Engineer: This site asks a binder to cover exposed hydrophobic side chains on a helix and nearby strands while also suiting a polar rim rich in lysine and arginine. The target is a nitroreductase family deazaflavin-dependent oxidoreductase from Chloroflexota.

Target sequence: MKFKSTLIVVFSKFHTVVLRITKGKLMGRLVGLDMLLLTTVGKKTGKKRYTPLLFKKVDSNYYCVGSFGGSDKAPQWYTNILSNPSVEILAEGELFAAKAHILEGEAKANAWNCLINLYPNFQKYQDRTDRVIPVIRFEYRPIRD

Starting three-helix minibinder: QDIYELLREFAASLTEEQQQEFAIMVVYMARRHGLSEEVLELAFFVMEVFDEKNEEKDEEEEQ

Co-folded model of the target and the binder:
């Protein structure tokens, strides 16, 4: 299959680069991480963007952090949800629609605390930038029509 | 020494289809095997380079 063989080539190249750079420290402590695949749509181009995100699930909501490792620039997926909050999520083997909500105030503070408990490096990412990293709640929306 | 330059070259070499496949692989590997924090951060850097390469020029309105 085209998908599988291309995927193997891409991953093999990434893995080789990382091994060379880290001198084999890829086998550092593995952390079981809940990640989803987010699909967003560009405002002007209509192009889809596919982004792996760490998430914390509470009931039918998926909480994510709007940063790539402390970058000063907002990720494109975050910009996309500002103009189009309707997204698709692949999580836990299921594909579904969701609606993005940018959290503010106490809701943001609570979700942020839960997310840094899940992955403490989010705090390191915030420390690397003057940008206030947003927290997004993706509300599950079953696809019915 | 120039680890981020090597990763930038890798990321810049990928087509949009390959960028999608990279994102899928990151999710797959995290689910099946886990990822080290170091590898995850390098993957996030690659995603940032994808954003830079594919920057969307949504227009600046003049209202």
């Amino acid at each position: 299959m085209k998908f599988k063989s291309t995927l193997i080539v891409v991953f093999s190249k990434f893995h080789t680069v990382v091994l060379r750079i880290t001198k084999g420290k890829l086998m550092g402590r593995l952390v079981g991480l809940d990640m989803l695949l987010l699909t967003t749509v560009g405002k002007k181009t209509g192009k889809k963007r596919y982004t792996p995100l760490l998430f914390k699930k509470v009931d039918s909501n998926y909480y994510c952090v709007g940063s790539f490792g402390g970058s000063d620039k907002a990720p494109q997926w975050y910009t996309n949800i500002l103009s189009n909050p309707s997204v698709e999520i692949l999580a836990e083997g299921e594909l579904f629609a969701a609606k993005a909500h940018i959290l503010e105030g106490e809701a943001k503070a609570n979700a942020w605390n839960c997310l840094i408990n899940l992955y403490p490096n989010f705090q390191k990412y915030q420390d690397r930038t003057d940008r206030v990293i947003p927290v997004i709640r993706f509300e599950y929306r079953p696809i019915r029509d | 020494q120039d680890i981020y330059e090597l990763l930038r070259e890798f990321a810049a070499s990928l087509t949009e289809e390959q960028q999608q496949e990279f994102a899928i692989m990151v999710v797959y590997m995290a689910r099946r095997h886990g990822l080290s924090e170091e590898v995850l951060e390098l993957a996030f850097f690659v995603m940032e380079v994808f954003d830079e390469k594919n920057e969307e020029k949504d227009e600046e309105e003049e209202q």

Analyst: All the structures and binding changes here are computational predictions, not experimental observations.

Engineer: What happens with E41Y+E61L, both in the binder's third helix?

Analyst: The variant ranks far worse, so the start remains the working design. Binder E41 hydrogen-bonds to target N121, rests against Y125 and forms a salt bridge with R128, while binder E61 only grazes target K43. The variant cannot be placed reliably, so its contacts are unknown. Losing the carboxylate at 41 is a plausible cause, though the swaps are not separated.

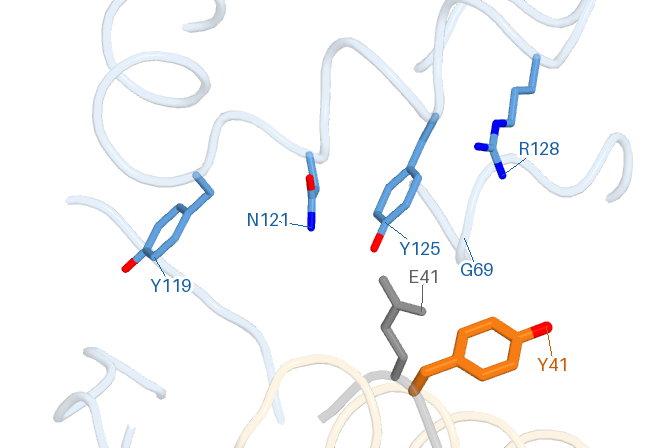
E41Y near target N121, Y125 and R128, with the old side chain gray, the new one orange and target residues blue. Each close-up shows one of several predicted models, with close polar atoms joined by dashes; only those that persist from model to model count as bonds in the text.

Engineer: And S36F, in the loop between the second and third helices?

Analyst: It ranks about the same and is not kept. Serine skims the target around L26 and L30, and phenylalanine settles against both. Binder E37 gains backbone and salt-bridge links to target R29 but loses its hydrogen bond to N121, so gains and losses may cancel.

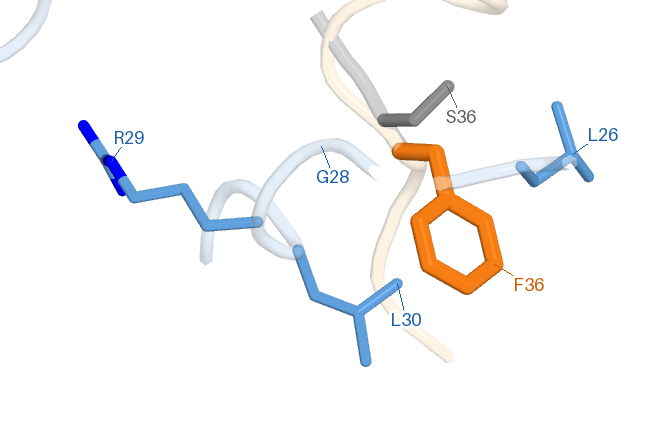
S36F beside target L26, G28, R29 and L30.

Engineer: What about L35R+E41Y, pairing a swap in that loop with the tyrosine?

Analyst: This ranks far worse and is dropped. Binder L35 originally shares a backbone hydrogen bond with target V31, but the variant has no trustworthy placement to compare. Both variants carrying E41Y fare badly, which casts suspicion on it without clearing L35R.

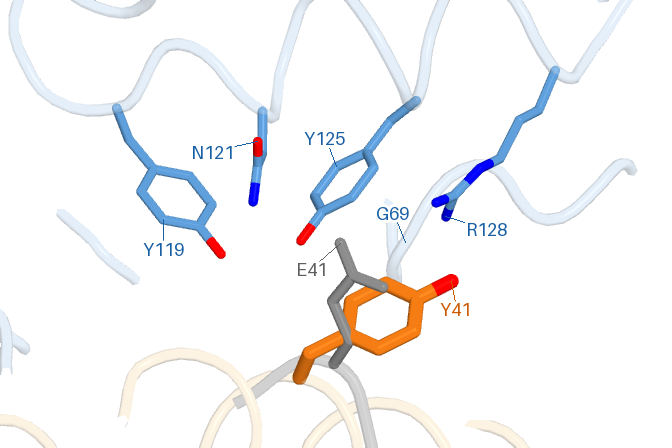
E41Y near target N121, Y125 and R128, with the variant overlaid on the earlier design's pose.

Engineer: How does L40W+A43V do, in the third helix?

Analyst: It ranks worse, and the start stays. Binder L40 nestles among target M35, L54 and Y119, while binder A43 hardly reaches target F14. The new arrangement is uncertain. Tryptophan may be too bulky for the leucine's space, but this pair alone cannot show that.

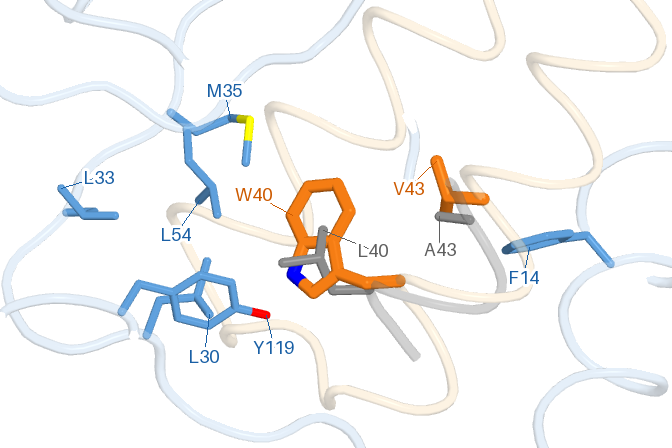
L40W+A43V among target F14, M35, L54 and Y119.

Engineer: And A43V alone?

Analyst: That ranks better and becomes the working design. Valine's extra methyl groups bring it against target F14, probably filling a hydrophobic gap that alanine leaves. Binder L7 also reaches target I21, and binder E21 hydrogen-bonds to the backbone of target L7. This points to tryptophan as the liability in the previous pair.

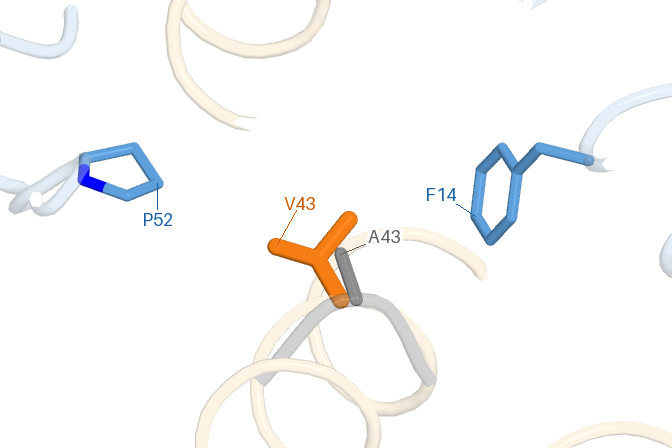
A43V with target F14 and P52.

Engineer: On that background, what does L14A+M25Y do, in the first loop and second helix?

Analyst: The pair ranks better, and both swaps join the working design. Shortening binder L14 gives up contact with target V10. Binder M25 lies against target F11 and F14, whereas tyrosine keeps only F11, perhaps benefiting from contact between aromatic rings. Farther away, binder D58 and E62 gain salt bridges to target K47 and K44 respectively, while the first helix loses some packing. Neither swap can be credited alone.

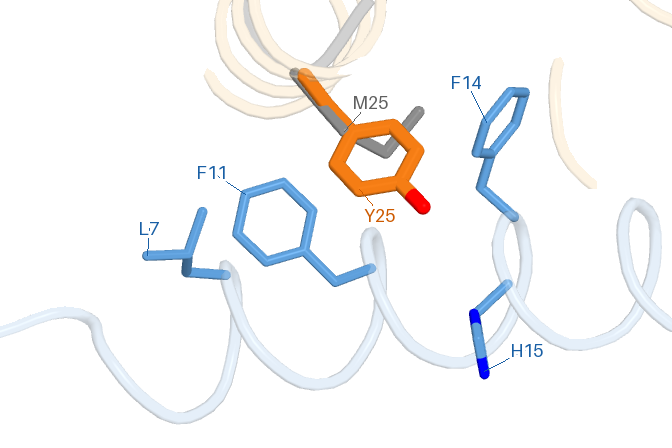
M25Y near target L7, F11, F14 and H15.

Engineer: What about I3V+L35M, in the first helix and second loop?

Analyst: It ranks worse, so neither is kept. Binder I3 has no stable contact by now, and valine finds target V17 and I21. Methionine at 35, however, loses the backbone hydrogen bond to target V31 and only brushes target L30 and M35. That loss may outweigh the added packing.

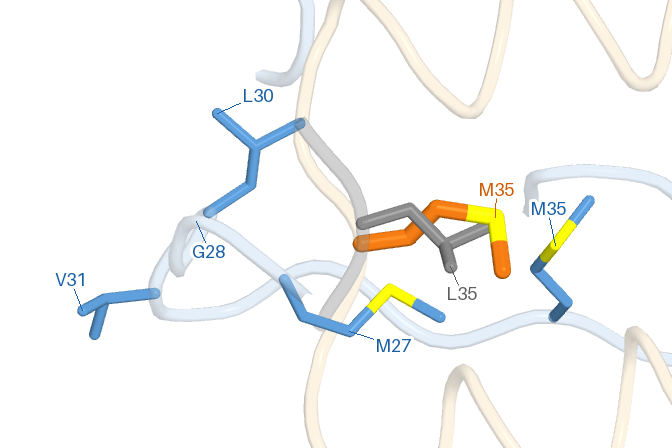
L35M beside target L30, V31 and M35.

Engineer: And M47N+E55A, along the third helix?

Analyst: The working design stays, because this ranks worse. Binder M47 spans target T51, P52 and F68, while the shorter, polar asparagine retains only F68. Alanine at 55 removes a salt bridge to target K73. Either loss could matter.

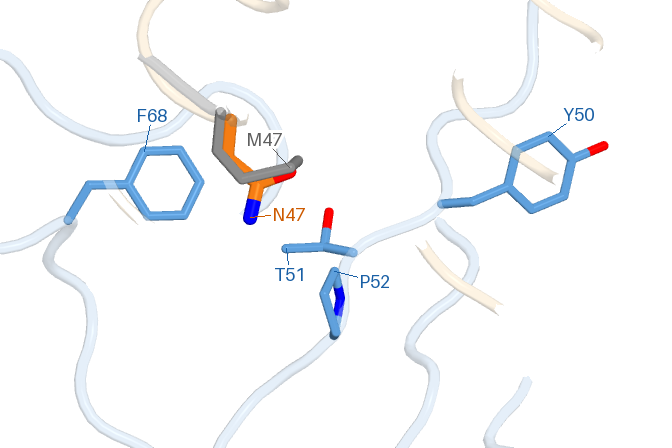
M47N with target Y50, T51, P52 and F68.

Engineer: How does V27I fare, in the second helix?

Analyst: It ranks worse, and valine is retained. Isoleucine keeps valine's contacts with target M35, L37 and P52 and adds L36. Among mixed changes elsewhere, binder L40 loses its packing with target M35, and binder E41 with target Y125. The extra bulk may disturb how the neighboring helix sits.

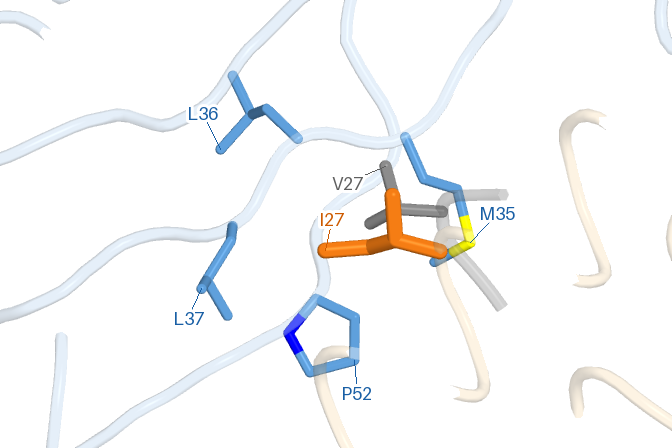
V27I against target M35, L36, L37 and P52.

Engineer: What about L35M+D58E, combining the loop swap with one late in the third helix?

Analyst: This variant ranks worse and is set aside. The backbone bond to target V31 disappears again. Binder D58 forms salt bridges with target K47 and R49, while glutamate keeps R49 and a contact with T45 but loses K47. The same charge on a longer arm may fit less well, though either swap could be responsible.

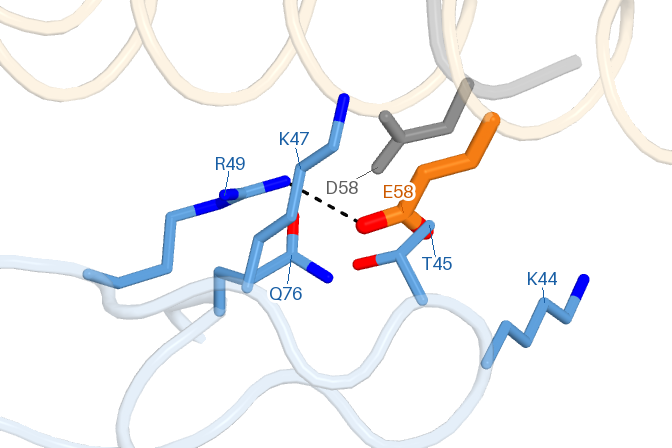
D58E near target T45, K47 and R49.

Engineer: And L42I+D51E, both in the third helix?

Analyst: Together they rank far worse and are discarded. Binder L42 has no lasting contact, while isoleucine meets target I21. Glutamate at 51 preserves aspartate's hydrogen bond to the backbone of target Q76 and adds packing with F68 and P75. Binder D58 loses its salt bridge to target K47, but the contacts do not explain so large a drop.

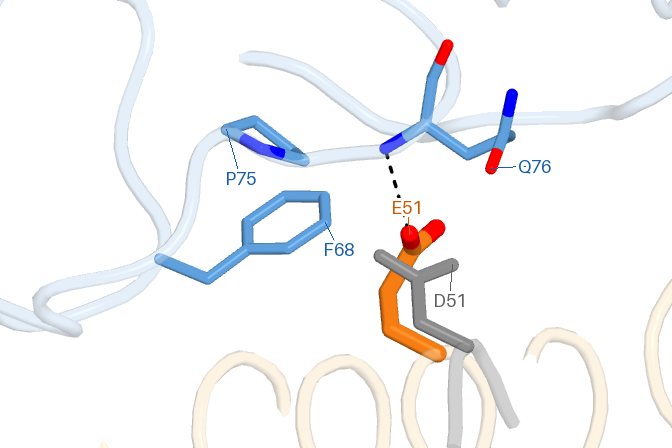
D51E beside target F68, P75 and Q76.

Engineer: What does Q18E+Q20E do, early in the second helix?

Analyst: It ranks worse, so both glutamines stay. Binder residue 18 moves from target V10 to F3, while residue 20 remains against target Y50. Neither new charge gains a salt bridge, so the cost may lie in drawing carboxylates away from water without compensation.

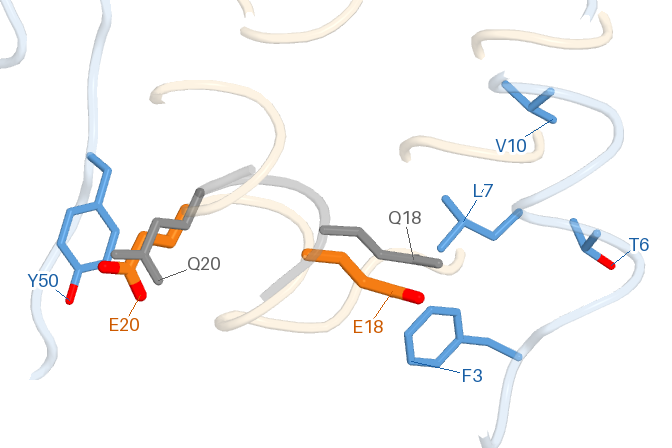
Q18E+Q20E with target F3, V10 and Y50.

Engineer: And R32K, toward the other end of that helix?

Analyst: The ranking is essentially unchanged, and arginine stays. Neither side chain holds a contact with the target, which fits a neutral exchange of positive residues.

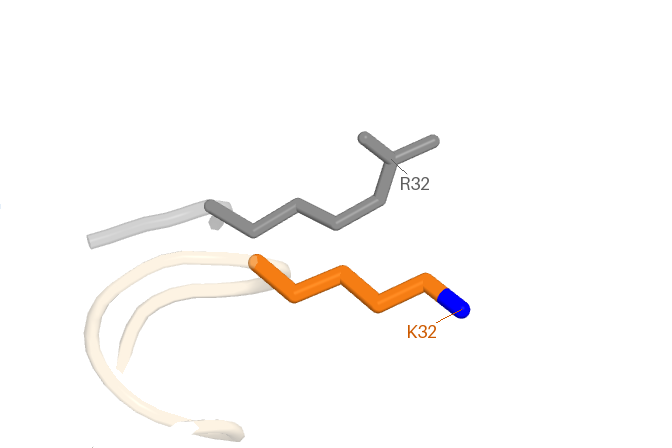
R32K, with no target residue close enough to draw.

Engineer: How about A30S+L42E, in the second and third helices?

Analyst: It ranks about level with the working design and is not adopted. Serine touches target M35 as alanine does, and glutamate gives the unengaged position 42 a salt bridge to target R20. The binder also shifts, with its E16 replacing its D58 as a partner for target K47. These changes may offset one another.

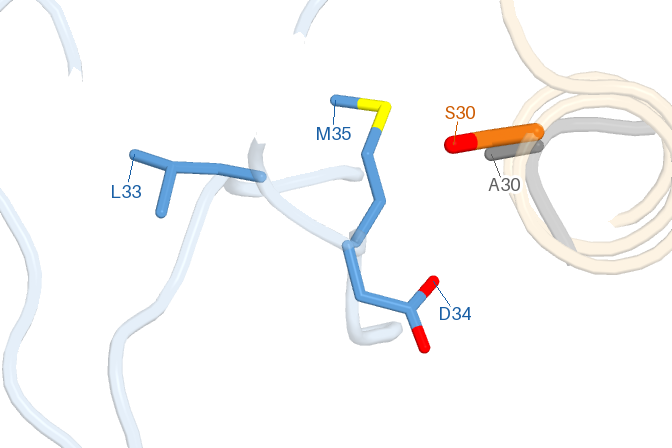
A30S near target L33, D34 and M35.

Engineer: What happens with L35I+E61A, in the second loop and near the binder's C-terminus?

Analyst: The pair ranks worse and is left behind. Isoleucine makes only glancing contacts and lacks leucine's backbone bond to target V31. Alanine removes the salt bridge that binder E61 now makes with target K47. Both losses are plausible contributors.

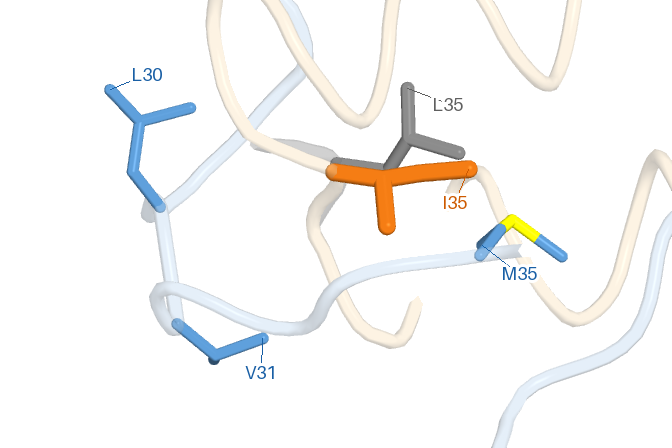
L35I beside target L30, V31 and M35.

Engineer: And L35M by itself?

Analyst: On its own it ranks worse, so leucine stays. The backbone bond to target V31 gives way to faint contact with target R29, L30 and M35. This isolates the swap as unfavorable. Since the bond belongs to the backbone, leucine's shape probably helps by holding the loop in position.

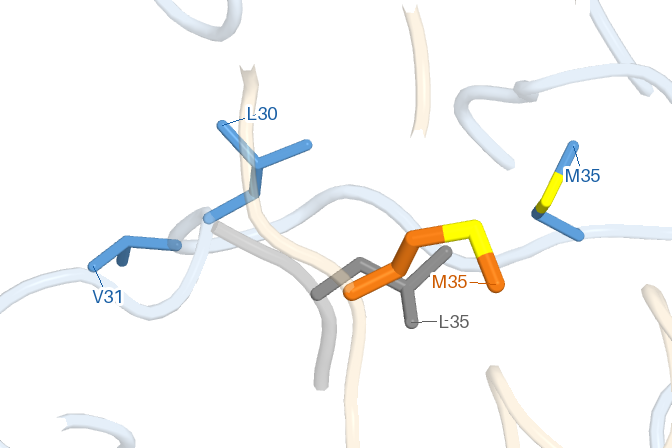
L35M with target L30, V31 and M35.

Engineer: Which design comes out best overall?

Analyst: The one carrying L14A+M25Y+A43V, which ranks far better than the start and has a confidently predicted interface.

Final sequence: QDIYELLREFAASATEEQQQEFAIYVVYMARRHGLSEEVLELVFFVMEVFDEKNEEKDEEEEQ

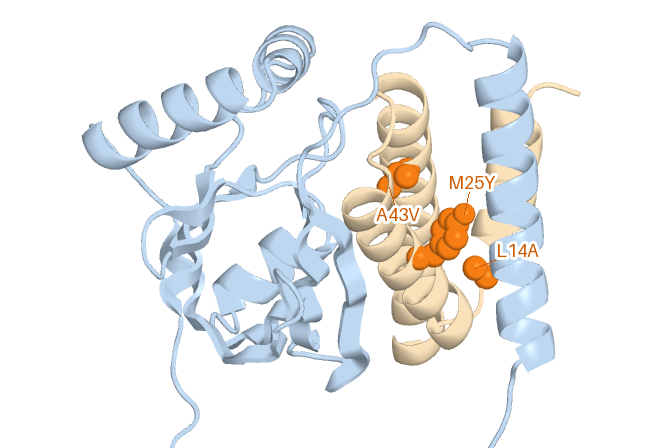
The whole final complex, with the target pale blue, the binder pale orange and side chains that differ from the start as orange spheres.

Engineer: So what does this target want from a binder?

Analyst: The predictions favor a closely fitted hydrophobic center. Valine at binder position 43, facing target F14, is the clearest individual gain. Binder F22 and Y25 cover target F14 and F11, though the tyrosine is supported only together with A14. Binder V26, V27, L40 and M47 cover the strand surface around target M35 and P52, and binder L35 maintains the backbone link to target V31.

At the rim, they favor acidic side chains with specific partners: binder E41 by target Y125, binder D51 at the backbone of target Q76, and binder E55, D58, E61 and E62 facing the target's basic K73, R49, K47 and K44.

They argue against extra bulk at binder positions 27 and 40 and against replacing L35. With less certainty, because the swaps come in pairs, they also disfavor tyrosine at 41, a short polar residue at 47, acids at 18 and 20, and L42I+D51E. Added contacts alone do not ensure stronger predicted binding, which seems to depend more on side chains that fit while preserving the surrounding hydrogen bonds and salt bridges.